Engineer: A phenylalanine juts from a helix in the site on our target, a PqqD family protein from Thermoplasmata. The binder is a nanobody, numbered sequentially like the target.

Target sequence: MRVKSEKKGFKLEIDKNAKPIRTAEWYEEEGLIRLKVIKFEGRLGKWLCNTLNKPNHIIVNLDEMGSFIWKRCDGKTTIGEILDELKESMGERFEKEGMEPRSFFFLHMLRNQGFIVWREEE

Starting nanobody: QVQLVESGGGLVQAGGSLRLSCTASGRLSSNDYMAWFRQAPGKEREFLATVFLGDDPIYYMDSVKGRFTISRDKGKNTVYLQMDSLKPEDTAVYYCTARSVLPSSSSYWGQGTQVTVSS

Modelled complex:
């Protein structure tokens, strides 16, 4: 029996024909991608960082799969092509580690955070 | 550090239902997902279903779509797998896992819970 606070999720649908484009600052270090993410964009947040002598950014370290995908978010490669290339690169790991849903969740998170964009196809 | 404990396995006849639970002891973040896998004796581990903890998108493998439902109780730090219309082919040890979609390569696995479906 389902408890009151229990929630079912929703099916994530990603258009494999979409061509994601990076919009966050990033750099590569030893083959892995590092994202530089601004913590506060508003005047108040910037004032707080300066007042507390804290940086107004964080570094997000991507793992091997994330770095592979990020590098291909160039506005020219479809999500379907990125997944096909990932599958070829990872071999048996792709299915064994559930990399397809992992990739969808990663792209979903990147888009929700504004680190990539893409147009929905007609 | 996260520890995952599965429960709810057991013996059930074909056509029946079971509900598996996976409770995390420790803190998971909105950048994590939880997933269910299973492994029958002598076979490779098979991914089944997953939920992203940020805003609860889900994903099912086709082999279980329509029969299995993943759901979540955030207040209890628990993910469920409702398994309906069970078949003998569903007999396996069922594992829960948690992993970040972001930078960490660390994954956490439960000990597994046995599901046996008799014909």

Analyst: That is the target's F105. Every structure and change in binding here is computed, not measured.

Engineer: The first trial puts D56L in the binder's CDR2. Is it predicted to be affinity-enhancing, affinity-reducing or neutral?

Analyst: Affinity-reducing. D56 makes a backbone hydrogen bond with target F10, whereas the variant cannot be placed reliably. Leucine could make that bond too, so perhaps its greasy bulk suits the loop poorly.

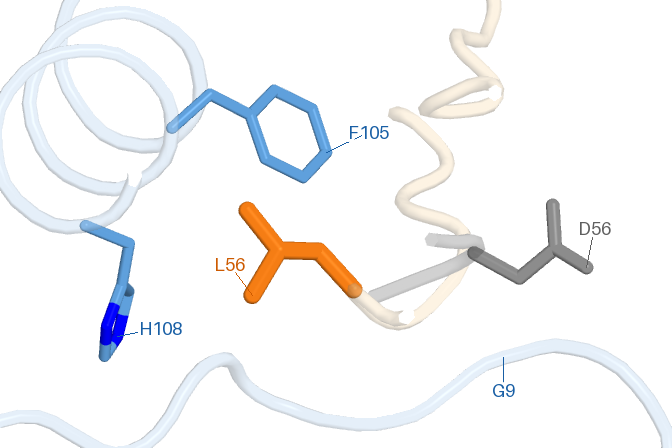
D56L near target G9, F105 and H108, with the old side chain gray, the new one orange and target residues blue. Here and below, any dashes link polar atoms that lie close in one sampled model; some don't hold up in repeat predictions, and the text doesn't count them.

Engineer: Does V51W with L102Y show enhanced predicted affinity over the running best?

Analyst: No, diminished. V51 in CDR2 only grazes target F105, and L102 in CDR3 rests against target M109. With both enlarged, no dependable binding position emerges, and neither substitution can be singled out.

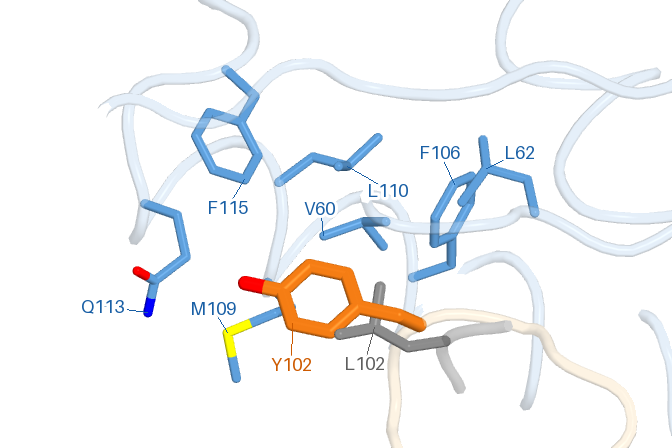
L102Y among target V60, L62, F106, M109 and F115.

Engineer: Do P57E in CDR2 and R99F in CDR3 leave modelled binding better or worse?

Analyst: Worse, with the complex uncertain. P57 lies against target F10, L12 and F105, an oily setting for glutamate. R99F gives up a salt bridge to target D63, though it also removes a positive charge near target R102. Either substitution could be responsible.

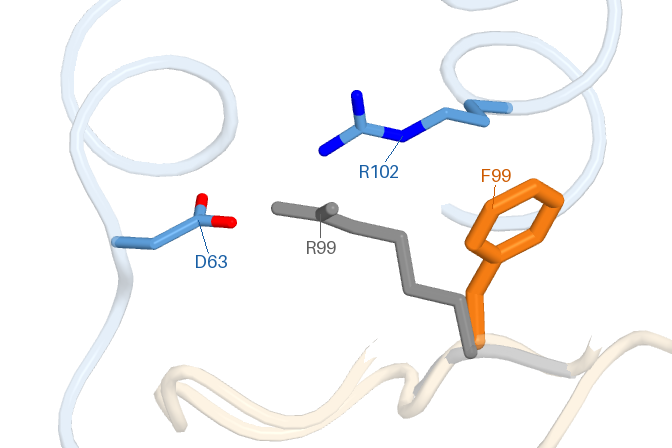
R99F, overlaid on the earlier pose, beside target D63 and R102.

Engineer: Imagine the running best with only L102Y and S104A, both in CDR3. How would predicted affinity compare?

Analyst: Higher, and this becomes the running best. Where leucine meets only M109, tyrosine spreads across target V60, L62, F106, M109 and F115, a hydrophobic pocket suited to a ring. S104 has no lasting contact, while A104 touches target D63 and forms a backbone hydrogen bond with N61. Credit belongs to the pair, though V51W now looks the likelier problem earlier.

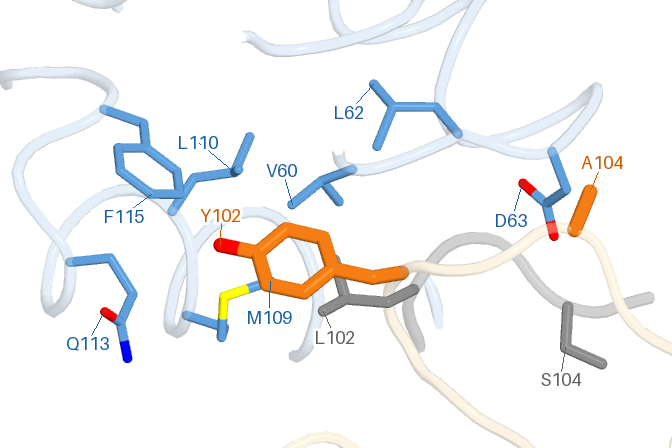
L102Y and S104A with target V60, L62, D63, M109 and F115.

Engineer: How do the predictions classify T50D with Y102F?

Analyst: Strongly affinity-reducing, with no trustworthy pose. T50 in CDR2 sits against target F105, where burying aspartate could be costly. But the binder's Y102 loses its hydroxyl at the same time, so the cause is unresolved.

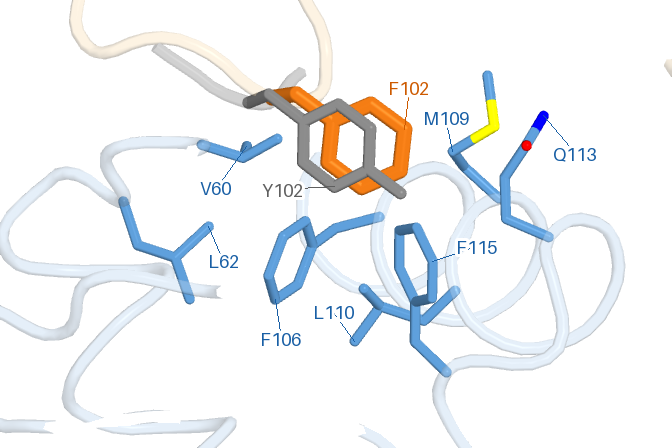
Y102F among target V60, L62, F106, M109 and F115.

Engineer: Does F52L in CDR2 enhance predicted affinity?

Analyst: No, it is comparable, and is not carried forward. Phenylalanine contacts target F105, H108 and M109, and leucine keeps F105 and M109. A smaller nonpolar side chain apparently covers this helix well enough.

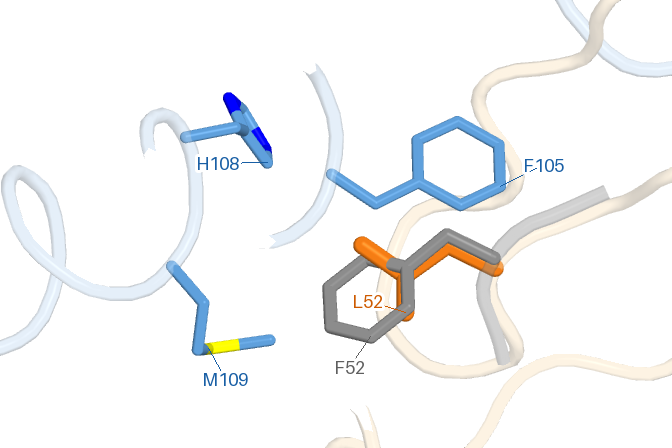
F52L facing target F105, H108 and M109.

Engineer: Is modelled binding better or worse with V51A and V101R?

Analyst: Much worse, and the binder's placement is unreliable. V101 in CDR3 nestles against target F105, F106 and M109, so arginine would bring bulk and charge to a greasy patch. Trimming V51, which has little target contact, might also loosen CDR2.

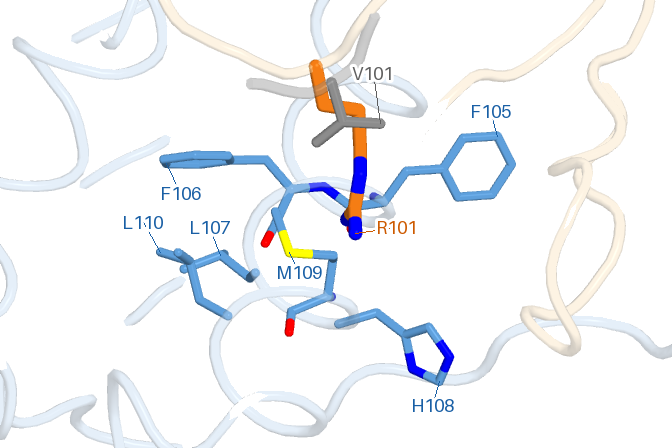
V101R, overlaid on the earlier pose, near target F105, F106 and M109.

Engineer: Suppose the only difference is P57S. Where does predicted affinity land?

Analyst: Roughly unchanged, so the running best stands. Of proline's partners, target F10, L12 and F105, serine keeps only L12. The hydrogen bonds from binder D55 to target H108 and from binder D56 to target F10 also go. Those contacts seem dispensable here.

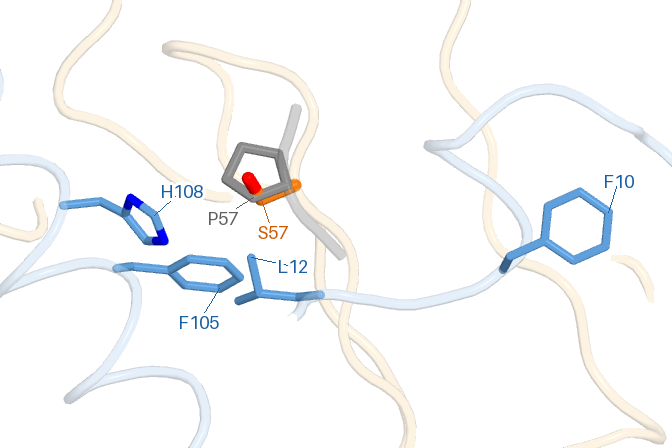
P57S near target F10, L12, F105 and H108.

Engineer: Is V101M with Y102F predicted to be enhancing, reducing or neutral?

Analyst: Neutral, and neither is kept. Methionine meets the same target residues as valine, F105, F106 and M109. Phenylalanine retains tyrosine's pocket contacts and adds target L110. Both preserve hydrophobic character, and this tolerance points toward T50D as the main cause of the earlier large drop.

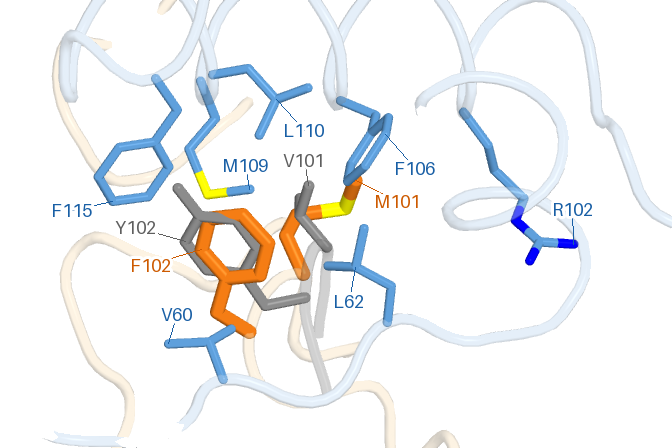
V101M and Y102F with target V60, L62, F106, M109 and L110.

Engineer: Does P103N in CDR3 raise predicted affinity over the running best?

Analyst: Yes, greatly, and it becomes the running best. Proline merely brushes target N61, while asparagine lies against D63. The backbones of binder Y102 and A104 now hydrogen-bond to D63, and framework F47 gains a backbone bond with target K96. Removing proline's ring plausibly frees the loop to settle there, outweighing losses that include binder R99's salt bridge to D63.

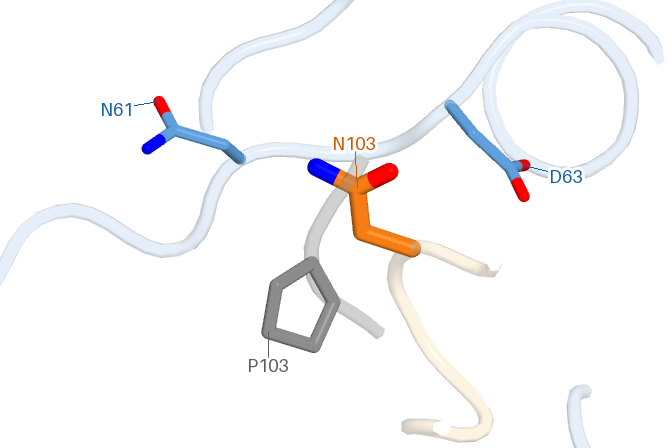
P103N beside target N61 and D63.

Engineer: Do D56G and P57S leave modelled binding better or worse?

Analyst: Neither; it looks about equal, and they are set aside. Glycine loses the backbone bond to target F10, and serine again keeps only L12. Framework R19 and S71 also let go of target E6, suggesting that this edge of the interface contributes little.

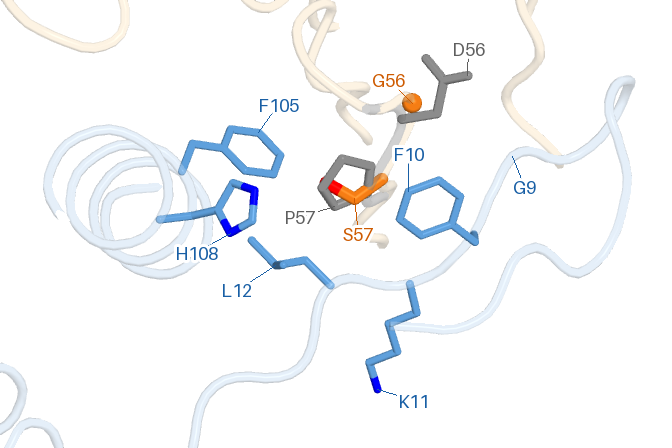
D56G and P57S near target G9, F10, K11 and L12.

Engineer: Picture the running best with Y33D in CDR1, plus P57S. How would predicted affinity compare?

Analyst: Comparable, so nothing carries forward. Y33 hydrogen-bonds to target R102 and leans on F105, whereas aspartate makes no persistent contact despite the nearby arginine. Serine holds target F10 and L12. Binder F52 newly reaches target P101 and R102, which may compensate.

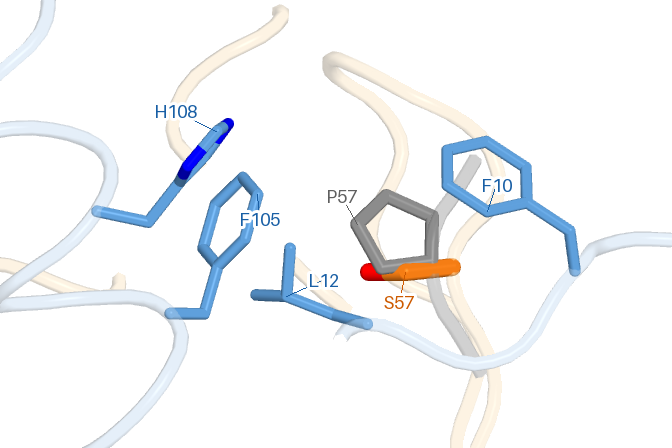
P57S with target F10, L12, F105 and H108.

Engineer: What is the predicted class of Y102F alone?

Analyst: Affinity-reducing. Both rings contact target V60, L62, F106, M109 and L110 and keep the backbone bond to D63, so the contacts don't explain it. The hydroxyl seems to help in this version of the loop, although losing it was neutral alongside V101M, before P103N.

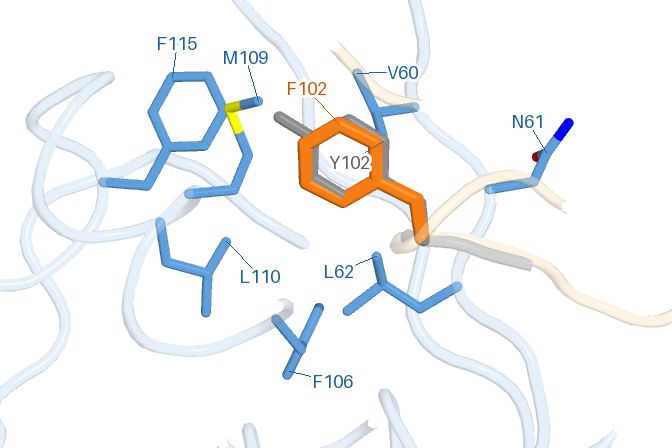
Y102F amid target V60, L62, F106, M109 and L110.

Engineer: Does Y102N enhance predicted affinity?

Analyst: No, it is sharply diminished. Asparagine keeps the D63 bond and adds one to the backbone of target N61, but of the pocket residues it touches only F106. A small polar group evidently cannot replace the ring's buried surface.

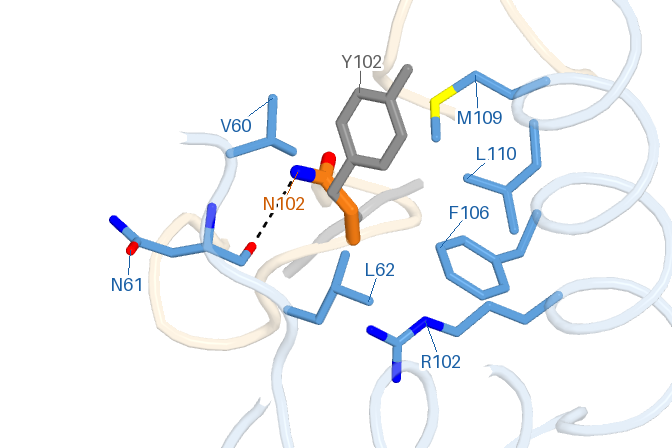
Y102N near target V60, N61, L62, F106 and M109.

Engineer: Is modelled binding better or worse with F52Y?

Analyst: Far worse, although tyrosine meets the same target residues, F105, H108 and M109. The contacts offer no explanation. Since leucine was tolerated, the added hydroxyl may be crowded or buried without a partner.

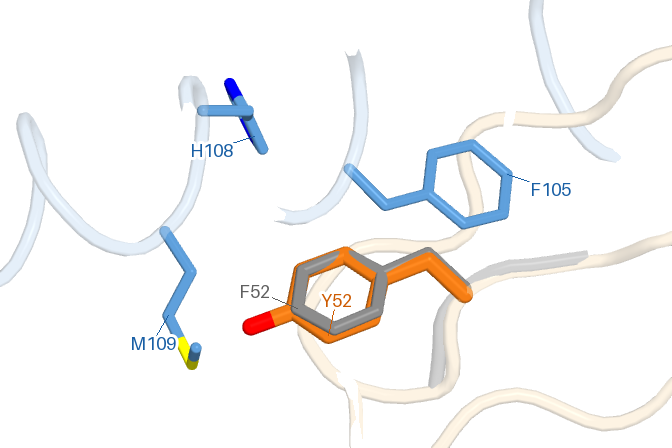
F52Y facing target F105, H108 and M109.

Engineer: Imagine M34V in CDR1 together with P57S. How would predicted affinity compare?

Analyst: Higher, making this the running best. Neither methionine nor valine has a sustained target contact. Serine keeps only target L12, and binder Y59 gains target K11. P57S has been neutral elsewhere, so M34V may help indirectly by adjusting the fold beneath the loops, but no trial isolates it.

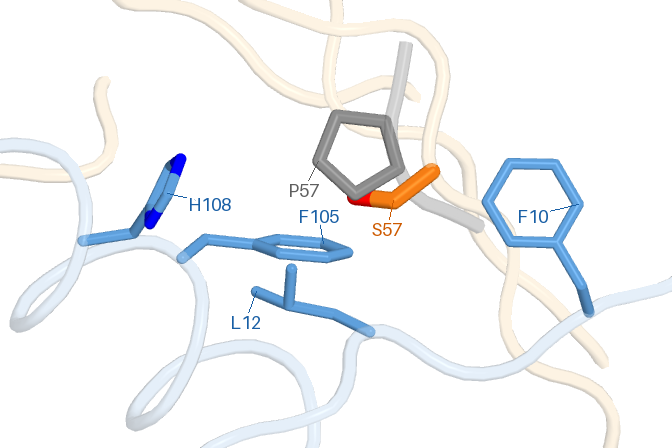
P57S beside target F10, L12, F105 and H108.

Engineer: Is Y59L in CDR2 predicted to be enhancing, reducing or neutral?

Analyst: Strongly reducing. Tyrosine spans target K11 and P101, while leucine contacts L12, P101, F104 and F105. Meanwhile binder F47 loses target E97 and G98, and binder T50 loses P101. The extra hydrophobic contact may come at the price of unseating those neighbours.

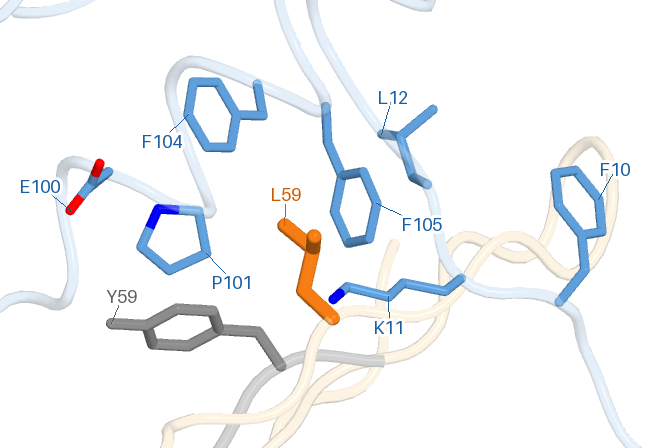
Y59L among target K11, L12, P101, F104 and F105.

Engineer: Does D56G alone enhance predicted affinity?

Analyst: No, it is comparable and is not kept. Aspartate now only skims target F10, and glycine makes no lasting contact. The side chain appears unnecessary, so leucine's earlier cost probably came from what it added.

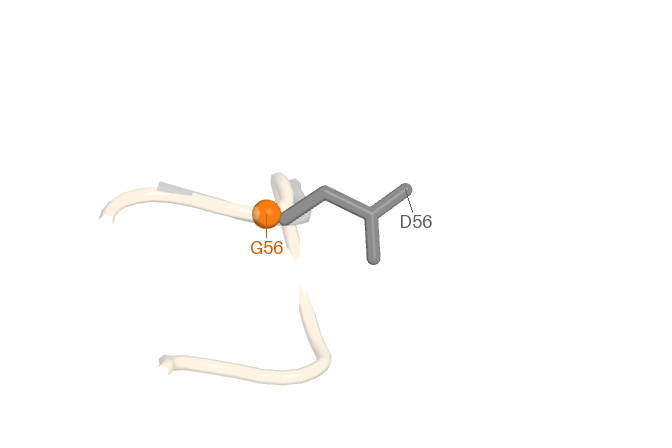
D56G, with no target residue close enough to be drawn.

Engineer: Which design is best overall?

Analyst: The one carrying M34V, P57S, L102Y, P103N and S104A. It is predicted to bind far better than the start, with a confidently modelled interface.

Final sequence: QVQLVESGGGLVQAGGSLRLSCTASGRLSSNDYVAWFRQAPGKEREFLATVFLGDDSIYYMDSVKGRFTISRDKGKNTVYLQMDSLKPEDTAVYYCTARSVYNASSSYWGQGTQVTVSS

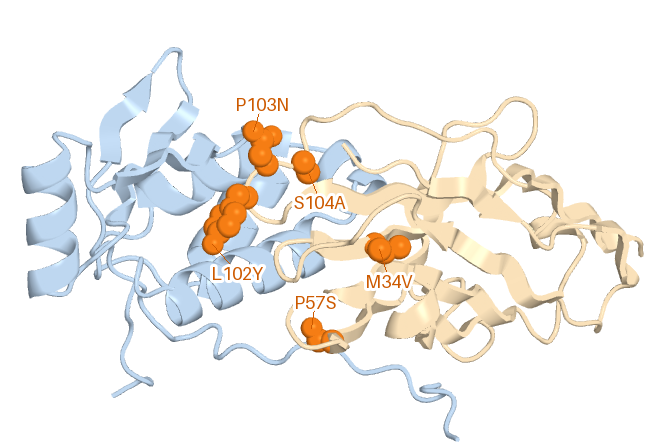
The final complex, with the target pale blue, the binder pale orange and side chains that differ from the start as orange spheres.

Engineer: What does this target want from a binder?

Analyst: The predictions favor an aromatic ring at binder position 102, preferably tyrosine, in the pocket of target V60, L62, F106, M109, L110 and F115. They favor asparagine over proline at binder 103, with the backbone of Y102 and A104 hydrogen-bonding to target D63.

Around target F105 and M109, they favor nonpolar side chains: phenylalanine or leucine at binder 52, and valine or perhaps methionine at 101. Binder T50 and Y59 are best retained against target P101. Binder 56 tolerates glycine and 57 serine, and valine at 34 helps in company with that serine.

They disfavor tyrosine at binder 52, asparagine at 102, and leucine at 56 or 59. Charge at binder 50 or 101 and resizing V51 also look risky, though those appear only in paired substitutions.